# Minibinder variants against a Bacillaceae cupin

A tryptophan on a strand stands out in a binding site built mostly from loops. It belongs to the target, a mannose-6-phosphate isomerase-like protein of the cupin superfamily from Bacillaceae.

Target sequence: MNYIPNMYPQQHLYYANAPMYNYERQPVYWTPENAGHVNSNAAFPSFRGDDRIALRDYGPNPFTVNINEASKQNNNYRTALWTGPHLQVTLMSLKVGEDIGLEMHPNVDQFLRIEQGQGTVQMGKSRDRLNFVRNVGDDSAIMVPAGTWHNVTNTGNIPLKLYSIYAPPNHPFGTVHVTKAAAMAAERDYGYNNENTVVFDRSPNQWNSMRNY

Starting binder, 93 residues: SKNLELMEVLIRLVRMQARWVRKGEVSAATAREQIRRAIQFGKRQDEDDEPIDYDALLEELASAPDEDMADALERILRRLLAHFRAMRRRARQ

Predicted complex (target, then binder):
Amino acid sequence: MNYIPNMYPQQHLYYANAPMYNYERQPVYWTPENAGHVNSNAAFPSFRGDDRIALRDYGPNPFTVNINEASKQNNNYRTALWTGPHLQVTLMSLKVGEDIGLEMHPNVDQFLRIEQGQGTVQMGKSRDRLNFVRNVGDDSAIMVPAGTWHNVTNTGNIPLKLYSIYAPPNHPFGTVHVTKAAAMAAERDYGYNNENTVVFDRSPNQWNSMRNY
Amino acid sequence: SKNLELMEVLIRLVRMQARWVRKGEVSAATAREQIRRAIQFGKRQDEDDEPIDYDALLEELASAPDEDMADALERILRRLLAHFRAMRRRARQ
Repeated sequence: MNYIPNMYPQQHLYYANAPMYNYERQPVYWTPENAGHVNSNAAFPSFRGDDRIALRDYGPNPFTVNINEASKQNNNYRTALWTGPHLQVTLMSLKVGEDIGLEMHPNVDQFLRIEQGQGTVQMGKSRDRLNFVRNVGDDSAIMVPAGTWHNVTNTGNIPLKLYSIYAPPNHPFGTVHVTKAAAMAAERDYGYNNENTVVFDRSPNQWNSMRNY
Repeated sequence: SKNLELMEVLIRLVRMQARWVRKGEVSAATAREQIRRAIQFGKRQDEDDEPIDYDALLEELASAPDEDMADALERILRRLLAHFRAMRRRARQ
């Protein structure tokens, strides 16, 4: 029985008994003081062809945007557009022939939507068996369940513009990777592979608070 | 093999979360939940004859105070790496 003490569902601010604090390093709560307080230009007047959208992370505040225009305007490999406590929106741009890279997120469902271009999506239960293969183009949606190996490749002749939603968030607030190489380098810090990670563990900085286990 | 791939994924995720927590880019609470989900996934999917003790990892994760989260994740990372090396050694033999 899912009994909840007779709360007044509308006004008592039943924030579901789960106040959201320290969810990110950023304030995570939307409040009336944040919503339209400065009229934060949430209407985002950049709806005309000549007006550019300021591409930055606007989370977790209320926000609207023409996501097609934002996706097409973005030239970074990855730009976080909105990071909240429960989902994250990123914009991506893939050069002709470029792919996101084969990966699996055990903890995240992912939605992607193609806003411009042609690509191929591959998915499967293992790195060696990507038996779900589909061509995608404008307006195609791609749903990647947690635990699914996947990759998306630009197989067209123009930049592939898309946005992705992670649930829950997958990257730090405000993440920007100008190139795929920058994204890959960020993931390889600390000798991500093999022997280099051992060197990290065996680099006995005895001044460091955790070296000596 | 699928079990080696699983361990690589867990190692990659734990390493990145530990780094982000240490740099203040992600909160301890967020990292705890993300790693908990990943370890639970690993527990369900691991088919190795000698799997890592996932419950011990979950206990260490759950018991770590937020202020110690980066250190806890690095301890978990070391255990995953040690286990991964043992798996690779067995695969070569």

Nothing was measured at the bench: all structures and outcomes came from computational prediction.

In the starting model, binder helix 1 placed V9 against target M104, P106 and W149, with binder E5 and E8 beside target R127. Helix 2 lay along the target loops carrying N107 and P168, and helix 4 reached the target's C-terminal stretch. Every mutation was made in the binder and judged against the current lead, the best design up to that point.

## Trial 1: M16K, Q34Y

M16K and Q34Y together left predicted binding about the same. On helix 1, methionine packing against target E187 gave way to a lysine salt bridge and contact with target Y190. On helix 2, glutamine had hydrogen-bonded to target N107 and the P169 backbone, whereas tyrosine bonded to target N107 and N170 and lay against V108 and P168. The binder shifted and lost contacts elsewhere with target P106 and P172, perhaps cancelling the gains. Neither mutation was kept.

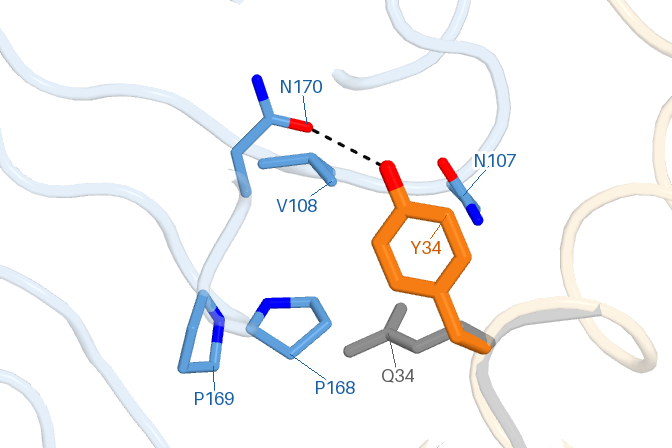
Q34Y near target N107, P169 and N170, with the old binder laid onto the new pose (old side chain gray, new orange, target residues blue). Only one of the repeated predictions is pictured each time, with dashes for its possible hydrogen bonds; only those that persist from model to model count as bonds in the text.

## Trial 2: F41V

F41V was predicted to bind far worse and was dropped. The helix 2 phenylalanine had covered target M104, P106 and G147, a surface suited to a flat, nonpolar ring. With valine, the binder could not be placed reliably, probably because the short side chain could not span that patch.

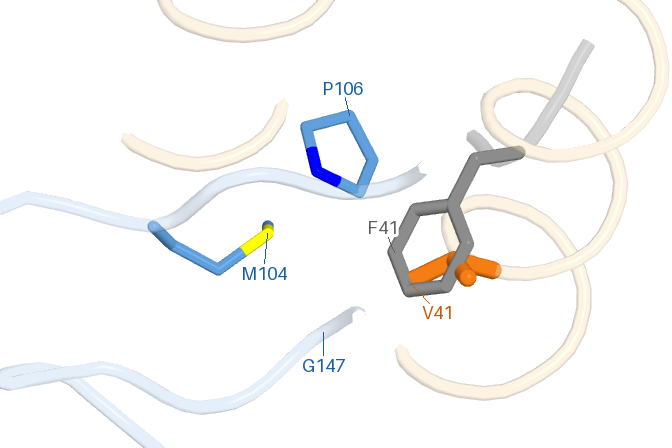
F41V beside target M104, P106 and G147.

## Trial 3: L81I, F84Y, R85A

The combination of L81I, F84Y and R85A was predicted to bind better and became the current lead. All lie on helix 4. In the shifted pose, I81 met target Y192, where leucine had lacked a steady partner. Binder position 84 made no consistent contact with either ring, and alanine gave up the arginine's glancing contact with target V198. The new packing may have helped, but no mutation was tested alone.

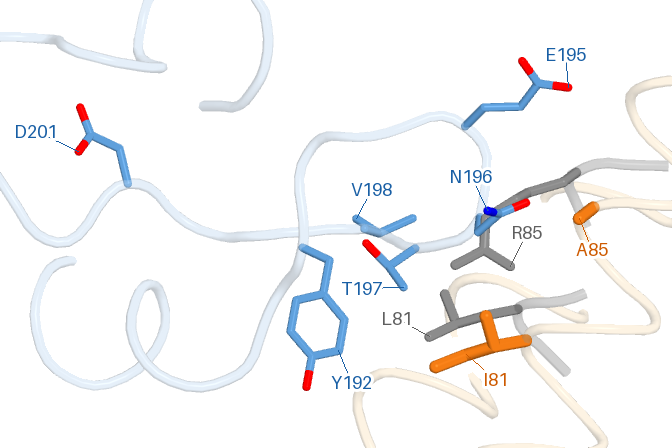
L81I and R85A near target Y192, N196 and V198.

## Trial 4: E5D, L13F

With E5D and L13F on helix 1, predicted binding was worse, and the pair was set aside. Aspartate stayed against target R127, adding a salt bridge to it and contact with target W149. Leucine had rested on target P106, but phenylalanine only grazed target N107. The pose moved and binder V26 left target P172, possibly to accommodate the larger ring.

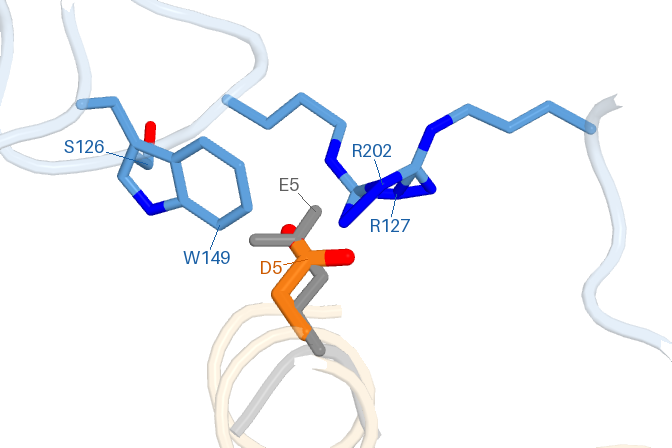
E5D beside target R127 and W149.

## Trial 5: F41I

F41I was predicted to bind far worse, so phenylalanine stayed. No dependable complex emerged once the ring over target M104, P106 and G147 was gone. Isoleucine is strongly hydrophobic but, like valine, branches near the backbone, which suggested that shape mattered here as well as nonpolar character.

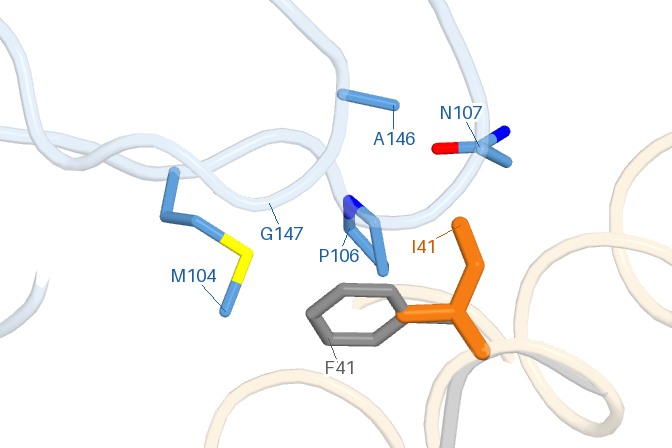
F41I laid onto the earlier design's pose, near target M104, P106 and G147.

## Trial 6: E5D, R15L, F41R

Combining E5D, R15L and F41R made predicted binding far worse, and none was retained. In the current lead, binder E5 touched target R127, binder R15 touched target Y192, and binder F41 covered the patch around target P106. The variant's placement was too uncertain to read contacts from. A charge on that nonpolar patch was a plausible cause, though the other mutations may have contributed.

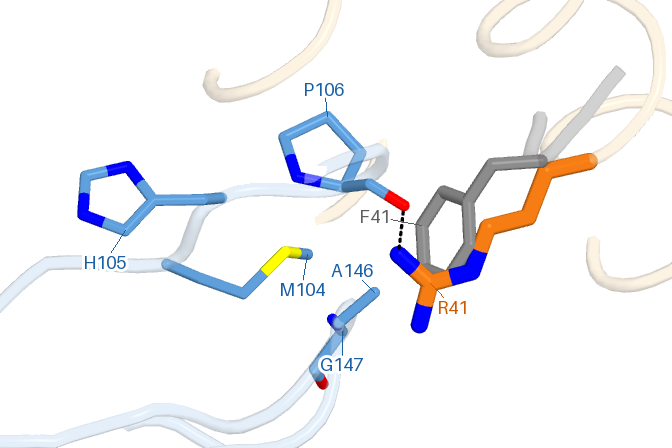
F41R near target M104, P106 and G147.

## Trial 7: R12K, R19D, W20L

The variant carrying R12K, R19D and W20L was predicted to bind far worse and was discarded. Along helix 1, R12 had formed a salt bridge with target E187, R19 had leaned on target Y190, and W20 had covered target H171 and P172. Shortening a cation, reversing a charge and shrinking an aromatic side chain together left no trustworthy pose, and the individual costs could not be separated.

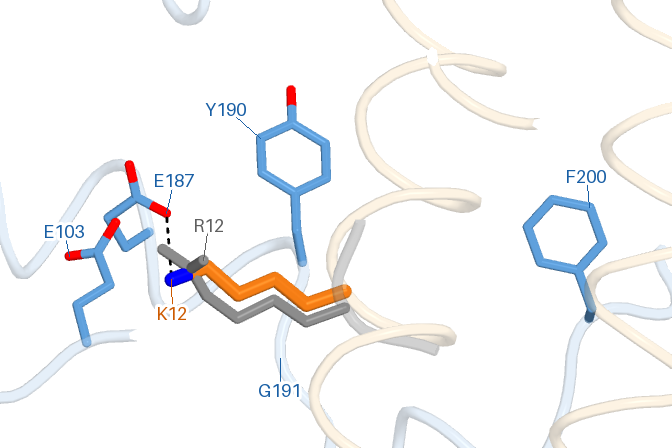
R12K near target E187, Y190 and F200.

## Trial 8: R12E

R12E alone gave far worse predicted binding, and arginine was retained. The mutation put an acid where the binder had paired with the acidic target E187. No reliable pose remained, consistent with an attraction turning into repulsion.

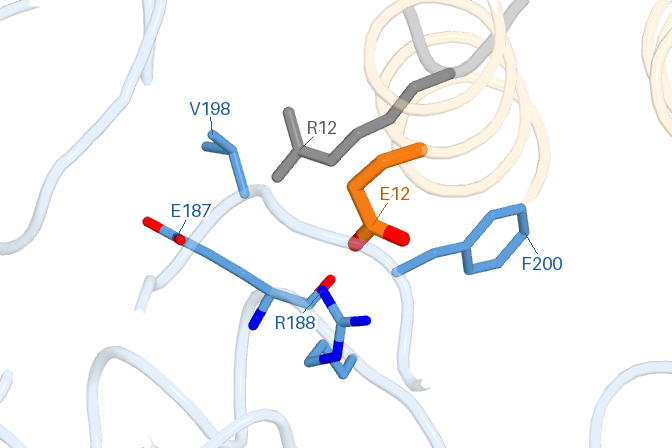
R12E near target E187 and F200.

## Trial 9: A85R

A85R, which restored the starting residue, was predicted to bind better and was carried forward. Alanine had made no lasting contact, while the long arginine reached from helix 4 to hydrogen-bond with the backbone of target E195 and lie against target N196. The pose also adjusted. In hindsight, the gain in trial 3 probably came from L81I, F84Y or both.

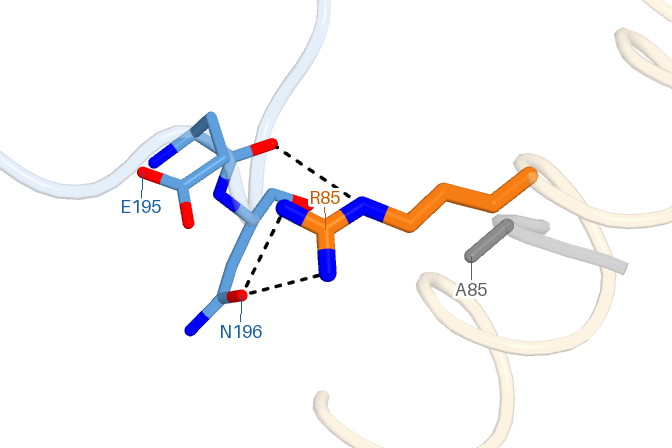
A85R beside target E195 and N196.

## Trial 10: E5D, L13A

Pairing E5D with L13A worsened predicted binding, so the current lead stood. Aspartate exchanged a hydrogen bond to the target R127 backbone for salt bridges with target R127 and R202, and helix 4 gained contacts as the binder moved. Alanine, however, no longer reached target P106. Losing the leucine's nonpolar packing appeared to outweigh those additions.

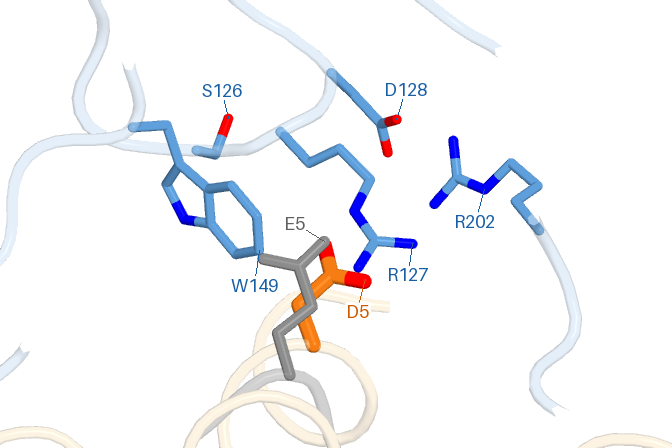
E5D among target R127, D128, W149 and R202.

## Trial 11: E5D

On its own, E5D was predicted to bind better and joined the current lead. The shorter acid gave up the hydrogen bond to the target R127 backbone, formed a salt bridge with that arginine and touched target W149, although the like charge of target D128 stayed close. In the shifted pose, binder K2 met target S126, and helix 4 engaged target V198 and V199.

This isolated L13A as the liability in trial 10. It also cast suspicion on L13F in trial 4, though that background differed at binder position 85.

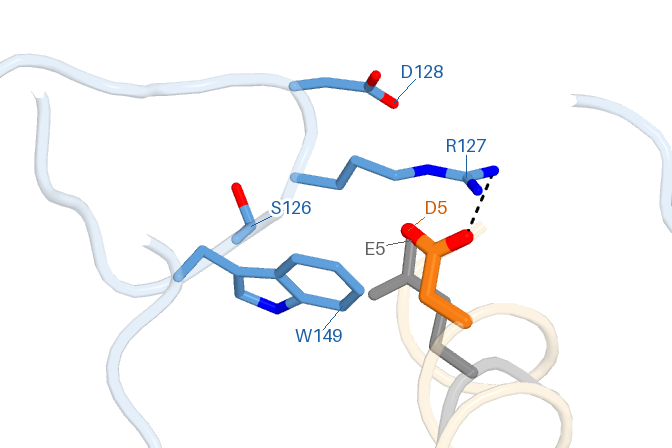
E5D beside target S126, R127, D128 and W149.

## Trial 12: W20R

Predicted binding was worse with W20R, which was not kept. Arginine on helix 1 still touched target P172 and added a hydrogen bond to the target N170 backbone, while binder R88 lost its bond to target V199. Aromatic faces pair well with proline, and a flexible, charged chain was probably a poorer cover.

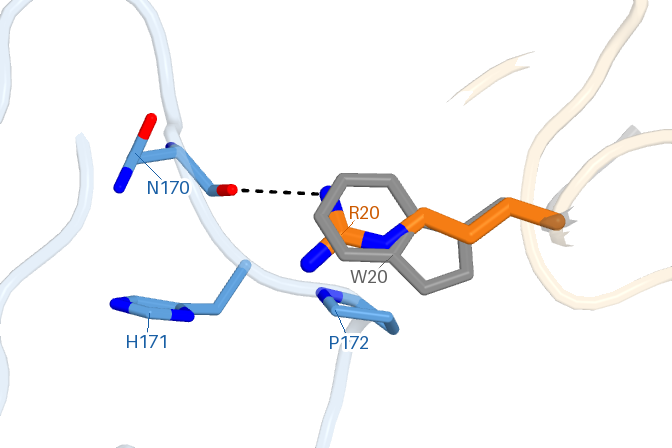
W20R beside target N170, H171 and P172.

## Trial 13: M16K, Q17Y

M16K with Q17Y was predicted to bind better, and both helix 1 mutations were adopted. Methionine had sat against target E187, whereas lysine only brushed target E187 and Y190. Tyrosine came lightly against target N107 and P169, where glutamine had had no regular partner. These faint contacts did not explain the gain.

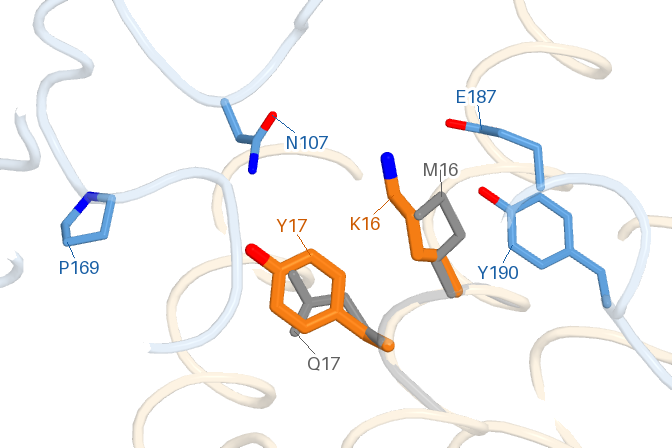
M16K and Q17Y near target N107, P169, E187 and Y190.

## Trial 14: A56G

A56G made little difference to predicted binding, and alanine stayed. Neither residue at this helix 3 position engaged the target. Elsewhere, binder R19 picked up hydrogen bonds to the backbone of target A186 and R188, without evident benefit.

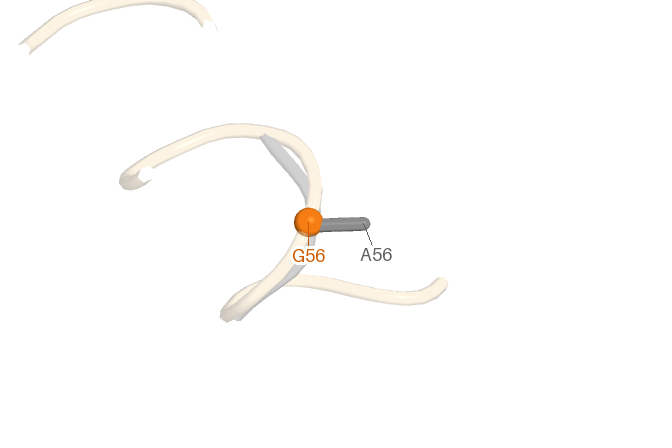
A56G, with no target residue close enough to be drawn.

## Trial 15: E8K, R12I, L13S

Together, E8K, R12I and L13S were predicted to bind far worse and were rejected. Lysine replaced the salt bridge to target R127 with a like-charge pairing, and serine barely reached target P106, where leucine had packed. Binder R12 had by now settled against target F200, a contact that isoleucine preserved. Repulsion and lost packing were both plausible costs, and new hydrogen bonds to target N107 and N170 in the altered pose did not compensate.

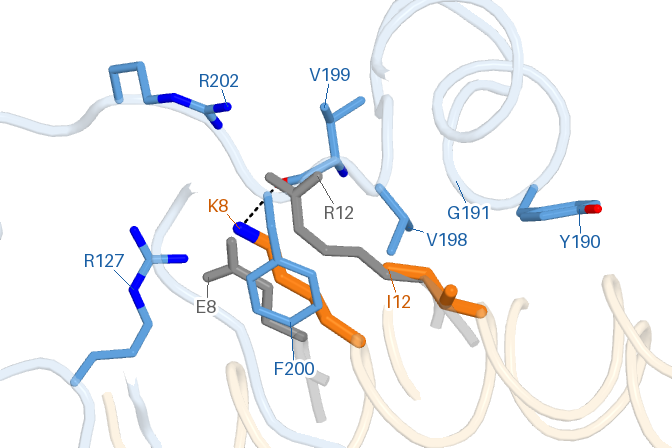
E8K and R12I near target R127, V198 and F200.

## Trial 16: K2F, F41Y

K2F plus F41Y was predicted to bind about as well as the current lead, which stayed in place. Near the start of helix 1, phenylalanine only skimmed target K125 and S126, where lysine had rested against S126. Tyrosine at binder position 41 preserved the ring contacts with target M104, P106 and G147, which likely explained its tolerance.

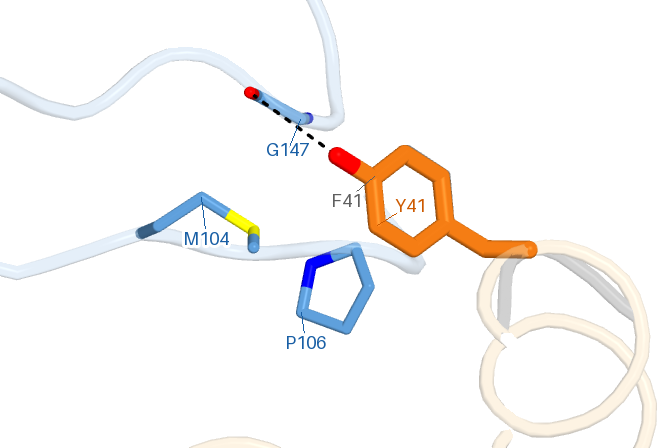
F41Y beside target M104, P106 and G147.

## Trial 17: K16W, Y17Q, R78G

K16W, Y17Q and R78G gave far worse predicted binding and were not carried forward. Tryptophan lay against target E187, but glutamine lost the tyrosine's light contacts, and glycine removed the salt bridge from helix 4 to target E195. Binder L13 and V26 also came away from target P106 and P172, respectively. Glycine may have loosened the helix too, but no single mutation could be blamed.

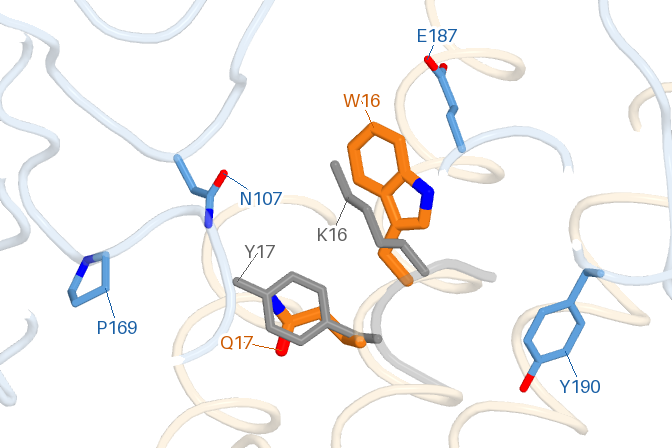
K16W and Y17Q near target N107, P169, E187 and Y190.

## Trial 18: F41Y

F41Y alone left predicted binding essentially unchanged and was not adopted. Tyrosine covered target M104, P106 and G147 as phenylalanine had, adding a hydrogen bond to the G147 backbone. That bond may only have repaid the cost of taking a hydroxyl out of water.

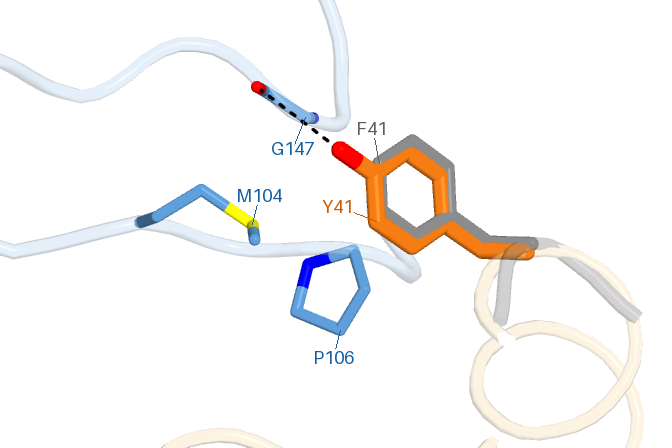
F41Y with target M104, P106 and G147.

## The final lead

The best design came from trial 13 and was predicted to bind far better than the start, with a confidently modelled interface. It carried E5D, M16K, Q17Y, L81I and F84Y.

Final sequence: SKNLDLMEVLIRLVRKYARWVRKGEVSAATAREQIRRAIQFGKRQDEDDEPIDYDALLEELASAPDEDMADALERILRRLIAHYRAMRRRARQ

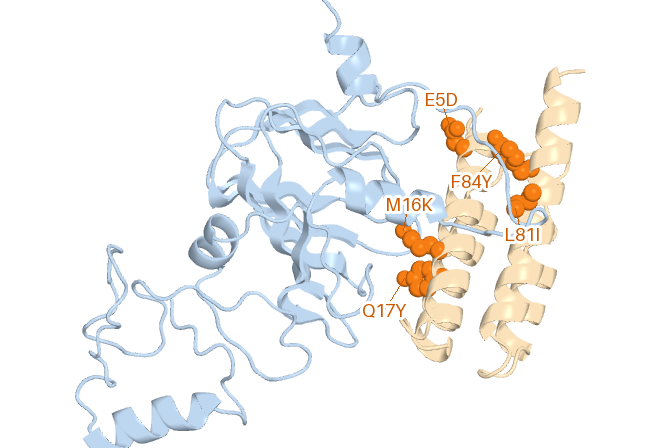
The whole final complex, with the target pale blue, the binder pale orange and side chains that differ from the start as orange spheres.

## What this target wants from a binder

The predictions favored nonpolar cover around target M104 and P106. Binder position 41 needed an aromatic ring, either phenylalanine or tyrosine, while valine and isoleucine were strongly disfavored. Leucine suited binder position 13, where alanine cost predicted binding and phenylalanine probably did too. Binder V9 and A38 shared this patch but were never varied. Over target P172, binder W20 was preferred to arginine.

Around that core, the predictions favored complementary charges. Binder D5 and E8 faced target R127, with aspartate preferred to glutamate at position 5. Arginine far outperformed glutamate at binder position 12, although its final partner was target F200 rather than E187. On helix 4, binder R78 paired with target E195, I81 and Y84 lay against target V198, and R85 bonded to the target backbone. Support for binder E8, K16, Y17, R78, I81 and Y84 came only from combined mutations.

The changes to avoid, by these predictions, were removing the rings at binder positions 20 and 41, trimming binder L13, and placing like charges opposite target R127 or E187. Extra polar contacts did not reliably make up for lost packing.